# Fitting an antibody to a helical face of Tda2

The target is topoisomerase I damage affected protein 2 (Tda2) from Harpellales, or possibly one domain of it. Its site is mostly helical, with a nonpolar patch beside a polar, lysine-rich stretch.

Target: MEDQIYKYLKAAVELSVGDGVYRYNKVNEIEKNILEYSLKKISNLNTKQKIIITCTIIQKDDKGLQMATSIHWDQSTDGTIKYVHETNTMIILVAAYWL

Starting antibody Fv: VH: EVKLHQSGAELVNPGASVKISCKAPGYNFIGIIMEWVKQRPGHGLEWIGEIDPFDGETNYNEKFKDKATFTADTSSNTAYMQLSSLTSDDSAVYYCAKWIFDYWGQGTTVTVSS VL: DIELTQSPSSMYASLGERVTITCKASQDVLFPVNWFQQKPGKSPKTLIYHASNLADGVPSRFSGSGSGQDYSLIISSLEFEDMGIYYCLQEGATSATFGGGTKLELK

Numbering is sequential along each chain. HC and LC mark the antibody's heavy and light chains; unmarked residues belong to the target. Initially, the HC loops reach Ala11, Leu15, Glu36, Tyr37, Lys40 and Lys41, while the LC meets Leu39, Ser43, Asn44 and Asn46.

Each step makes swaps in the best design so far, called the reference. All structures and binding effects are model predictions, so experiments could tell a different story.

## 1. LC Thr94Gly

LC Thr94Gly scores above the starting design and becomes the reference. Threonine only grazes Asn44, whereas glycine hydrogen-bonds to it through the backbone. Removing the branched side chain probably lets the loop settle into a better position.

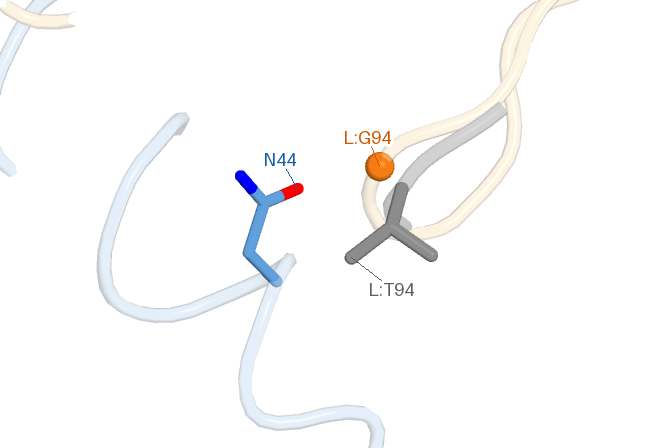
LC Thr94Gly beside Asn44, with the old side chain gray, the new one orange and target residues blue. The close-ups each come from a single predicted structure, whose polar contacts are dashed; the text goes by what most predictions agree on, which may be fewer bonds.

## 2. HC Phe54Lys

The modelled interface deteriorates sharply with HC Phe54Lys. Lysine still lies against Ala11 and Leu15, but HC Ile33 loses Tyr37. A flexible, charged chain is likely a poor substitute for an aromatic ring on this nonpolar patch.

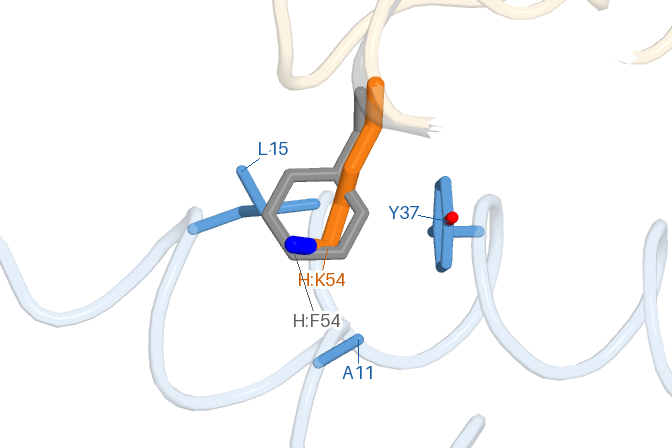
HC Phe54Lys with Ala11, Leu15 and Tyr37.

## 3. HC Trp99Pro and LC Ala93Ser

Together, HC Trp99Pro and LC Ala93Ser score far below the reference. The tryptophan rests against Glu36 and Lys40, and the alanine against Asn44 and Asn46, but the variant cannot be placed reliably. Proline may distort the loop, though either swap could be responsible.

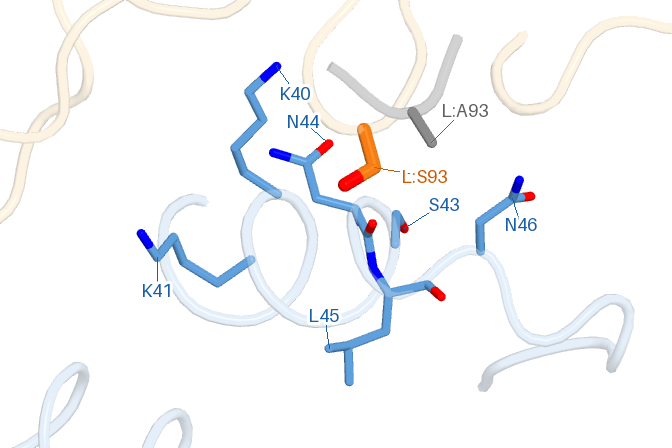
LC Ala93Ser, laid onto the reference pose, near Ser43, Asn44 and Asn46.

## 4. HC Trp99Tyr and LC Ala93Gly

The pair HC Trp99Tyr and LC Ala93Gly outperforms the reference in silico and replaces it. Tyrosine keeps the packing against Lys40 but leaves Glu36, while glycine brushes Ser43, Asn44 and Asn46.

Elsewhere, LC Glu91 gains a salt bridge to Lys40 and HC Glu57 a hydrogen bond to Tyr8. HC Ile33 releases Lys40, and Glu36 loses both its salt bridge with HC Lys98 and its unfavorable proximity to HC Asp102. The smaller residues may let the antibody reseat itself, but their contributions cannot be separated.

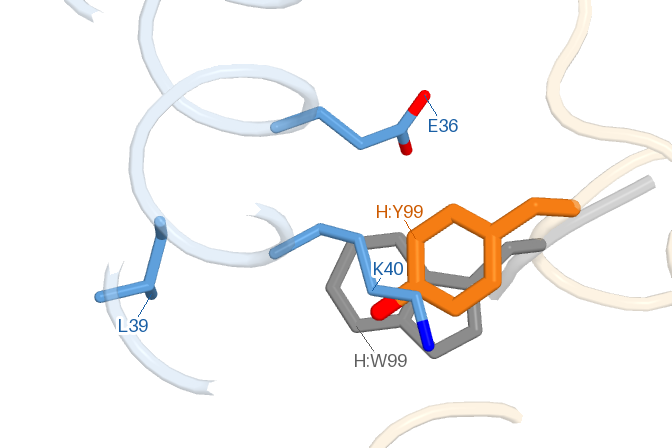
HC Trp99Tyr with Glu36, Leu39 and Lys40.

## 5. HC Ile33Thr

For HC Ile33Thr, the predicted effect is negative. Isoleucine sits against the Tyr37 ring; threonine gives that up and only skims Lys40. The position seems to suit a larger, more hydrophobic side chain.

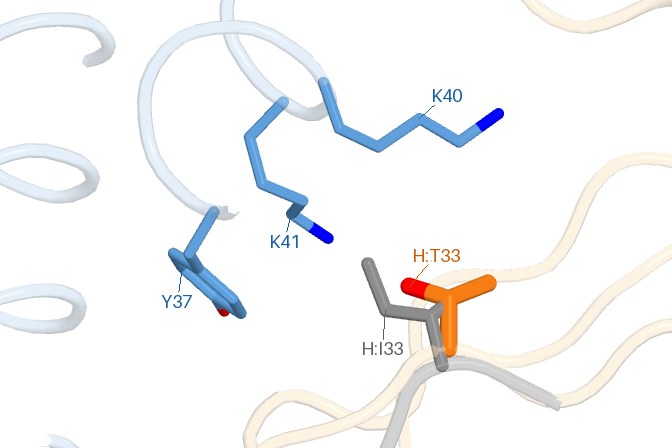
HC Ile33Thr among Tyr37, Lys40 and Lys41.

## 6. LC Gly93Lys

LC Gly93Lys underperforms in silico. Lysine makes firmer contact with Asn44 than glycine does, while HC Asn28 bonds to the Leu15 backbone and HC Asp102 pairs with Lys32. However, the LC Glu91–Lys40 bridge and HC Glu57–Tyr8 bond disappear, and HC Lys98 approaches the like-charged Lys32. The long side chain apparently shifts the fit at a net cost.

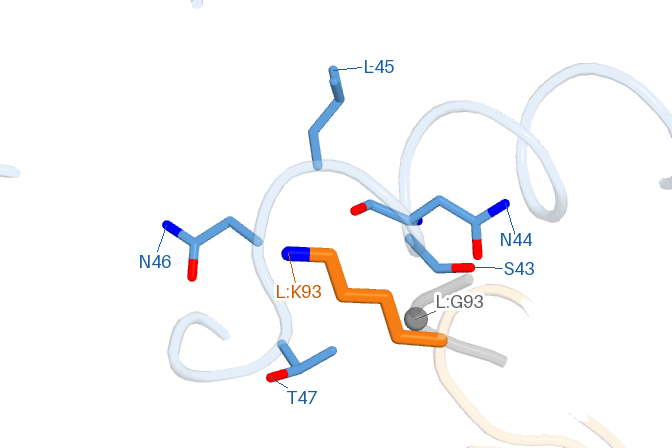
LC Gly93Lys near Ser43, Asn44 and Asn46.

## 7. HC Tyr99Asn and LC Gly94Lys

Combining HC Tyr99Asn with LC Gly94Lys has a strongly negative predicted effect. No dependable complex emerges. One swap removes the ring against Lys40, and the other adds bulk where the backbone bonds to Asn44, so either could hurt.

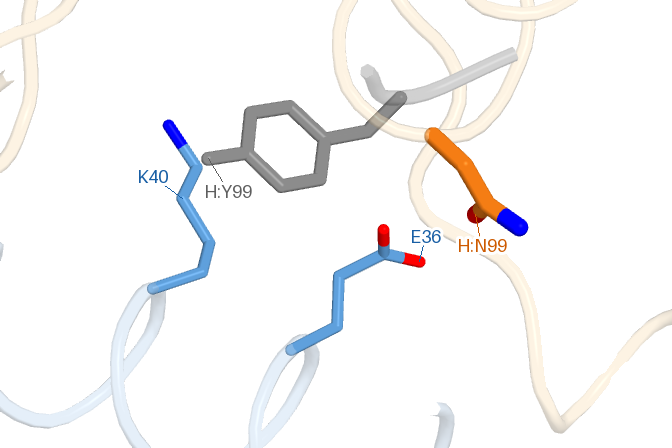
HC Tyr99Asn, laid onto the reference pose, with Glu36 and Lys40.

## 8. HC Phe54Lys and HC Tyr99Glu

With HC Phe54Lys and HC Tyr99Glu, the design scores far below the reference. The rings covering Ala11, Leu15 and Lys40 are gone, and the binding position becomes uncertain. Glutamate could in principle pair with Lys40, but it does not rescue a swap already costly in step 2.

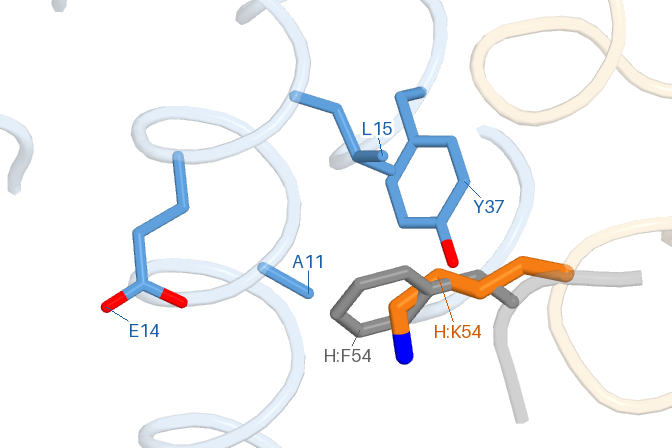
HC Phe54Lys with Ala11, Glu14, Leu15 and Tyr37.

## 9. HC Glu57Tyr

The modelled interface deteriorates with HC Glu57Tyr. Glutamate offers a hydrogen bond to Tyr8 and a salt bridge to Lys41; tyrosine makes only glancing contact with Lys41 and Asn44. Charge appears more useful than bulk here.

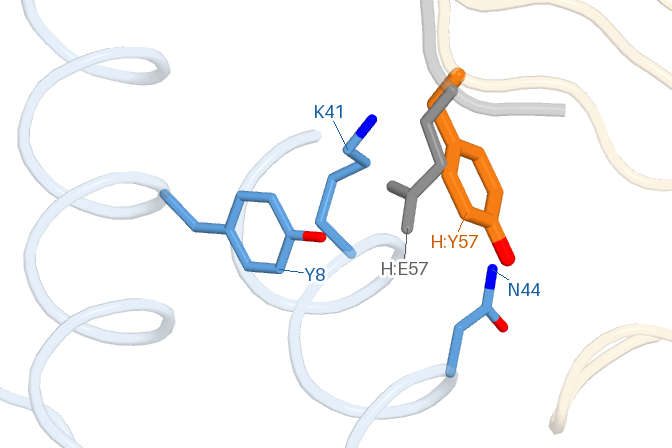
HC Glu57Tyr with Tyr8, Lys41 and Asn44.

## 10. HC Ile33Asp and HC Asp52Asn

HC Ile33Asp plus HC Asp52Asn underperforms heavily in silico, and the variant finds no convincing placement. In the reference, both positions touch Tyr37, and HC Asp52 also hydrogen-bonds to it and pairs with Lys41. Putting charge at a hydrophobic contact and neutralizing a salt bridge are both plausible causes.

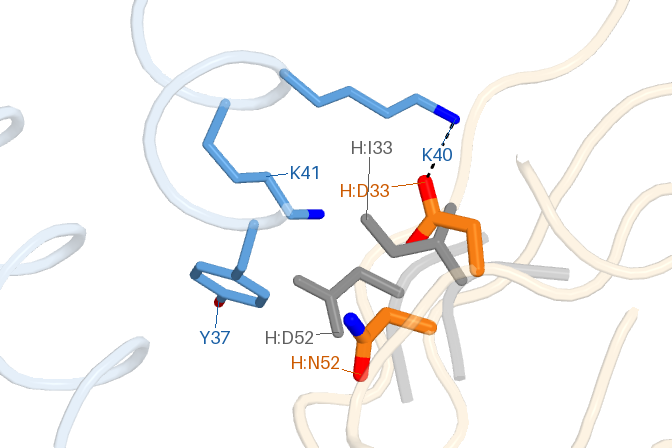
HC Ile33Asp and HC Asp52Asn with Tyr37, Lys40 and Lys41.

## 11. HC Ile32His and LC Leu30Ile

For HC Ile32His with LC Leu30Ile, the predicted effect is positive, and both carry forward. Histidine lightly touches Asn33, where isoleucine has no lasting contact, while LC Ile30 sits more loosely against Ser43 than leucine does.

These faint contacts hardly explain the gain, which may be indirect. HC Asn28 now hydrogen-bonds to the Leu15 backbone, the LC Gly93 backbone bonds to Ser43, and HC Ile33 moves from Tyr37 to Lys40.

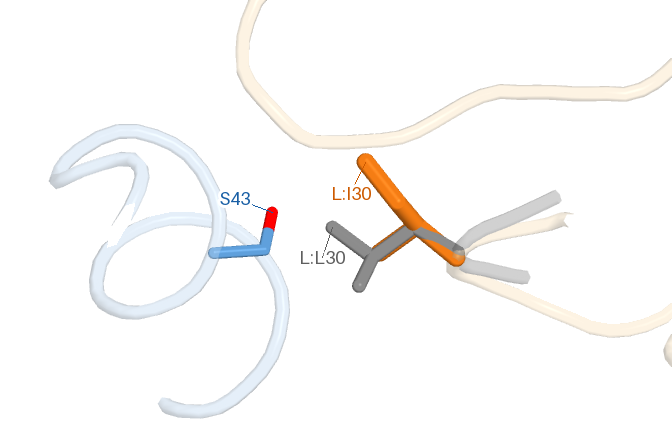
LC Leu30Ile beside Ser43.

## 12. HC Asp52Asn and LC Gly93Arg

The design carrying HC Asp52Asn and LC Gly93Arg scores well below the reference, a large drop that leaves its docking unresolved. Asparagine removes the charge facing Lys41, and arginine may crowd a loop whose backbone bonds to Ser43 and Asn46. As in step 10, the HC Asp52 swap is not tested alone.

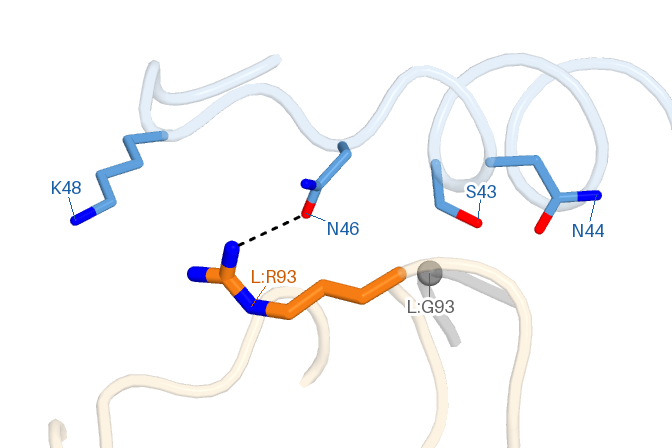
LC Gly93Arg with Ser43, Asn44, Asn46 and Lys48.

## 13. LC Phe31Ser and LC Glu91Leu

LC Phe31Ser and LC Glu91Leu make the modelled interface deteriorate greatly. Serine abandons the ring's contacts with Leu39 and Ser43, and leucine cannot keep the salt bridge to Lys40. LC Gly93 trades its earlier hydrogen bonds for one to the Ser43 backbone. HC Glu35 picks up Lys40 and HC Glu50 bonds to Asn44, evidently without making up the loss.

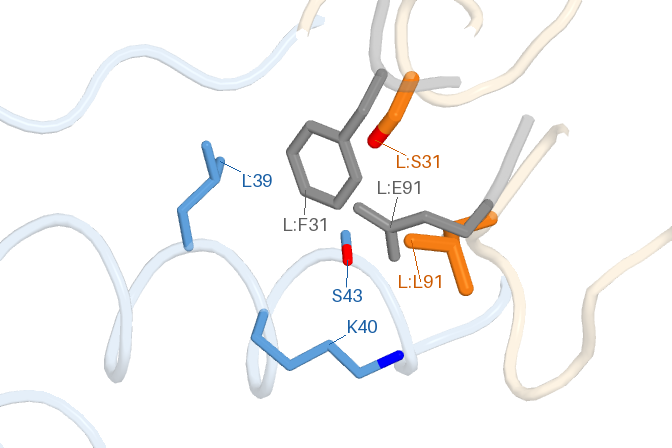
LC Phe31Ser and LC Glu91Leu with Leu39, Lys40 and Ser43.

## 14. HC Glu50Gly

HC Glu50Gly scores about level with the reference, which stays in place. Its salt bridge to Lys40 vanishes, but HC Glu35 forms one instead. A neighboring acid can apparently cover for this one.

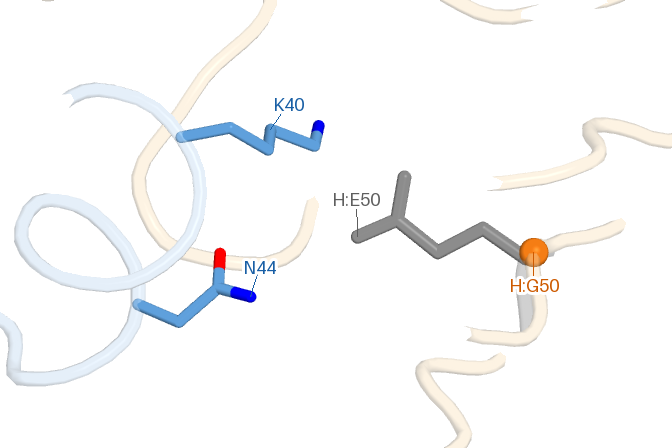
HC Glu50Gly with Lys40 and Asn44.

## 15. HC Glu35Arg and HC Ile100Leu

HC Glu35Arg paired with HC Ile100Leu underperforms in silico. Arginine brings positive charge close to Lys40, while leucine, like isoleucine, only skirts Glu36. HC Glu50 gains Asn44, HC Glu57 leans on Tyr8, and LC Gly93 rearranges as in step 13. Repulsion is the likelier cause, though neither swap is isolated.

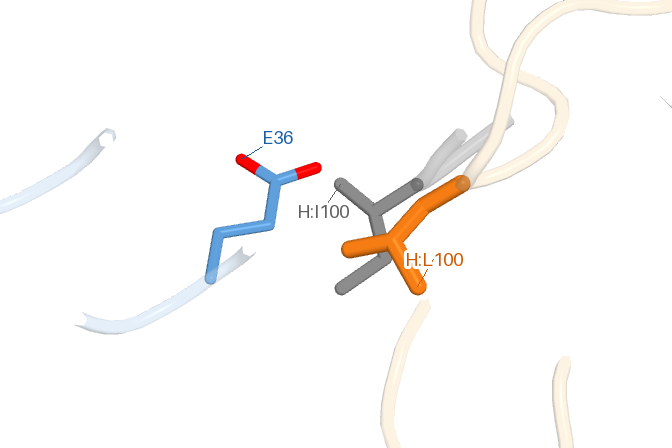
HC Ile100Leu beside Glu36.

## What the target wants

The best design comes from step 11 and carries HC Ile32His, HC Trp99Tyr, LC Leu30Ile, LC Ala93Gly and LC Thr94Gly. It scores far above the start, with a confidently predicted interface.

Final design: VH: EVKLHQSGAELVNPGASVKISCKAPGYNFIGHIMEWVKQRPGHGLEWIGEIDPFDGETNYNEKFKDKATFTADTSSNTAYMQLSSLTSDDSAVYYCAKYIFDYWGQGTTVTVSS VL: DIELTQSPSSMYASLGERVTITCKASQDVIFPVNWFQQKPGKSPKTLIYHASNLADGVPSRFSGSGSGQDYSLIISSLEFEDMGIYYCLQEGGGSATFGGGTKLELK

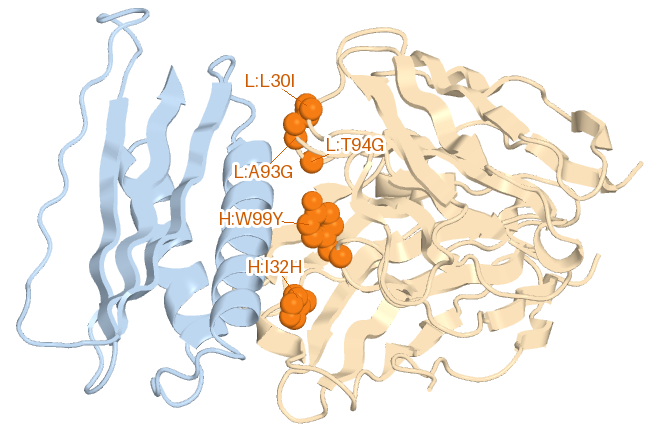
The final complex, with the target pale blue, the antibody pale orange and side chains differing from the start as orange spheres.

The predictions favor acids around the target's lysines: HC Asp52, HC Asp55 and HC Glu57 for Lys41, and LC Glu91 with HC Glu50 for Lys40, although HC Glu50 appears dispensable. Between these charges, HC Tyr99 and HC Ile33 supply aromatic and hydrophobic packing against Lys40, and HC Asp52 also hydrogen-bonds to Tyr37.

Nonpolar cover is favored on either side, with HC Phe54 over Ala11 and Leu15, HC Ile30 against Leu15, and LC Phe31 over Leu39 and Ser43. At LC positions 93 and 94, the models prefer glycines, whose backbones reach Ser43, Asn44 and Asn46. They argue against long basic side chains in that loop, positive charge near Lys40, and polar replacements at the hydrophobic contacts.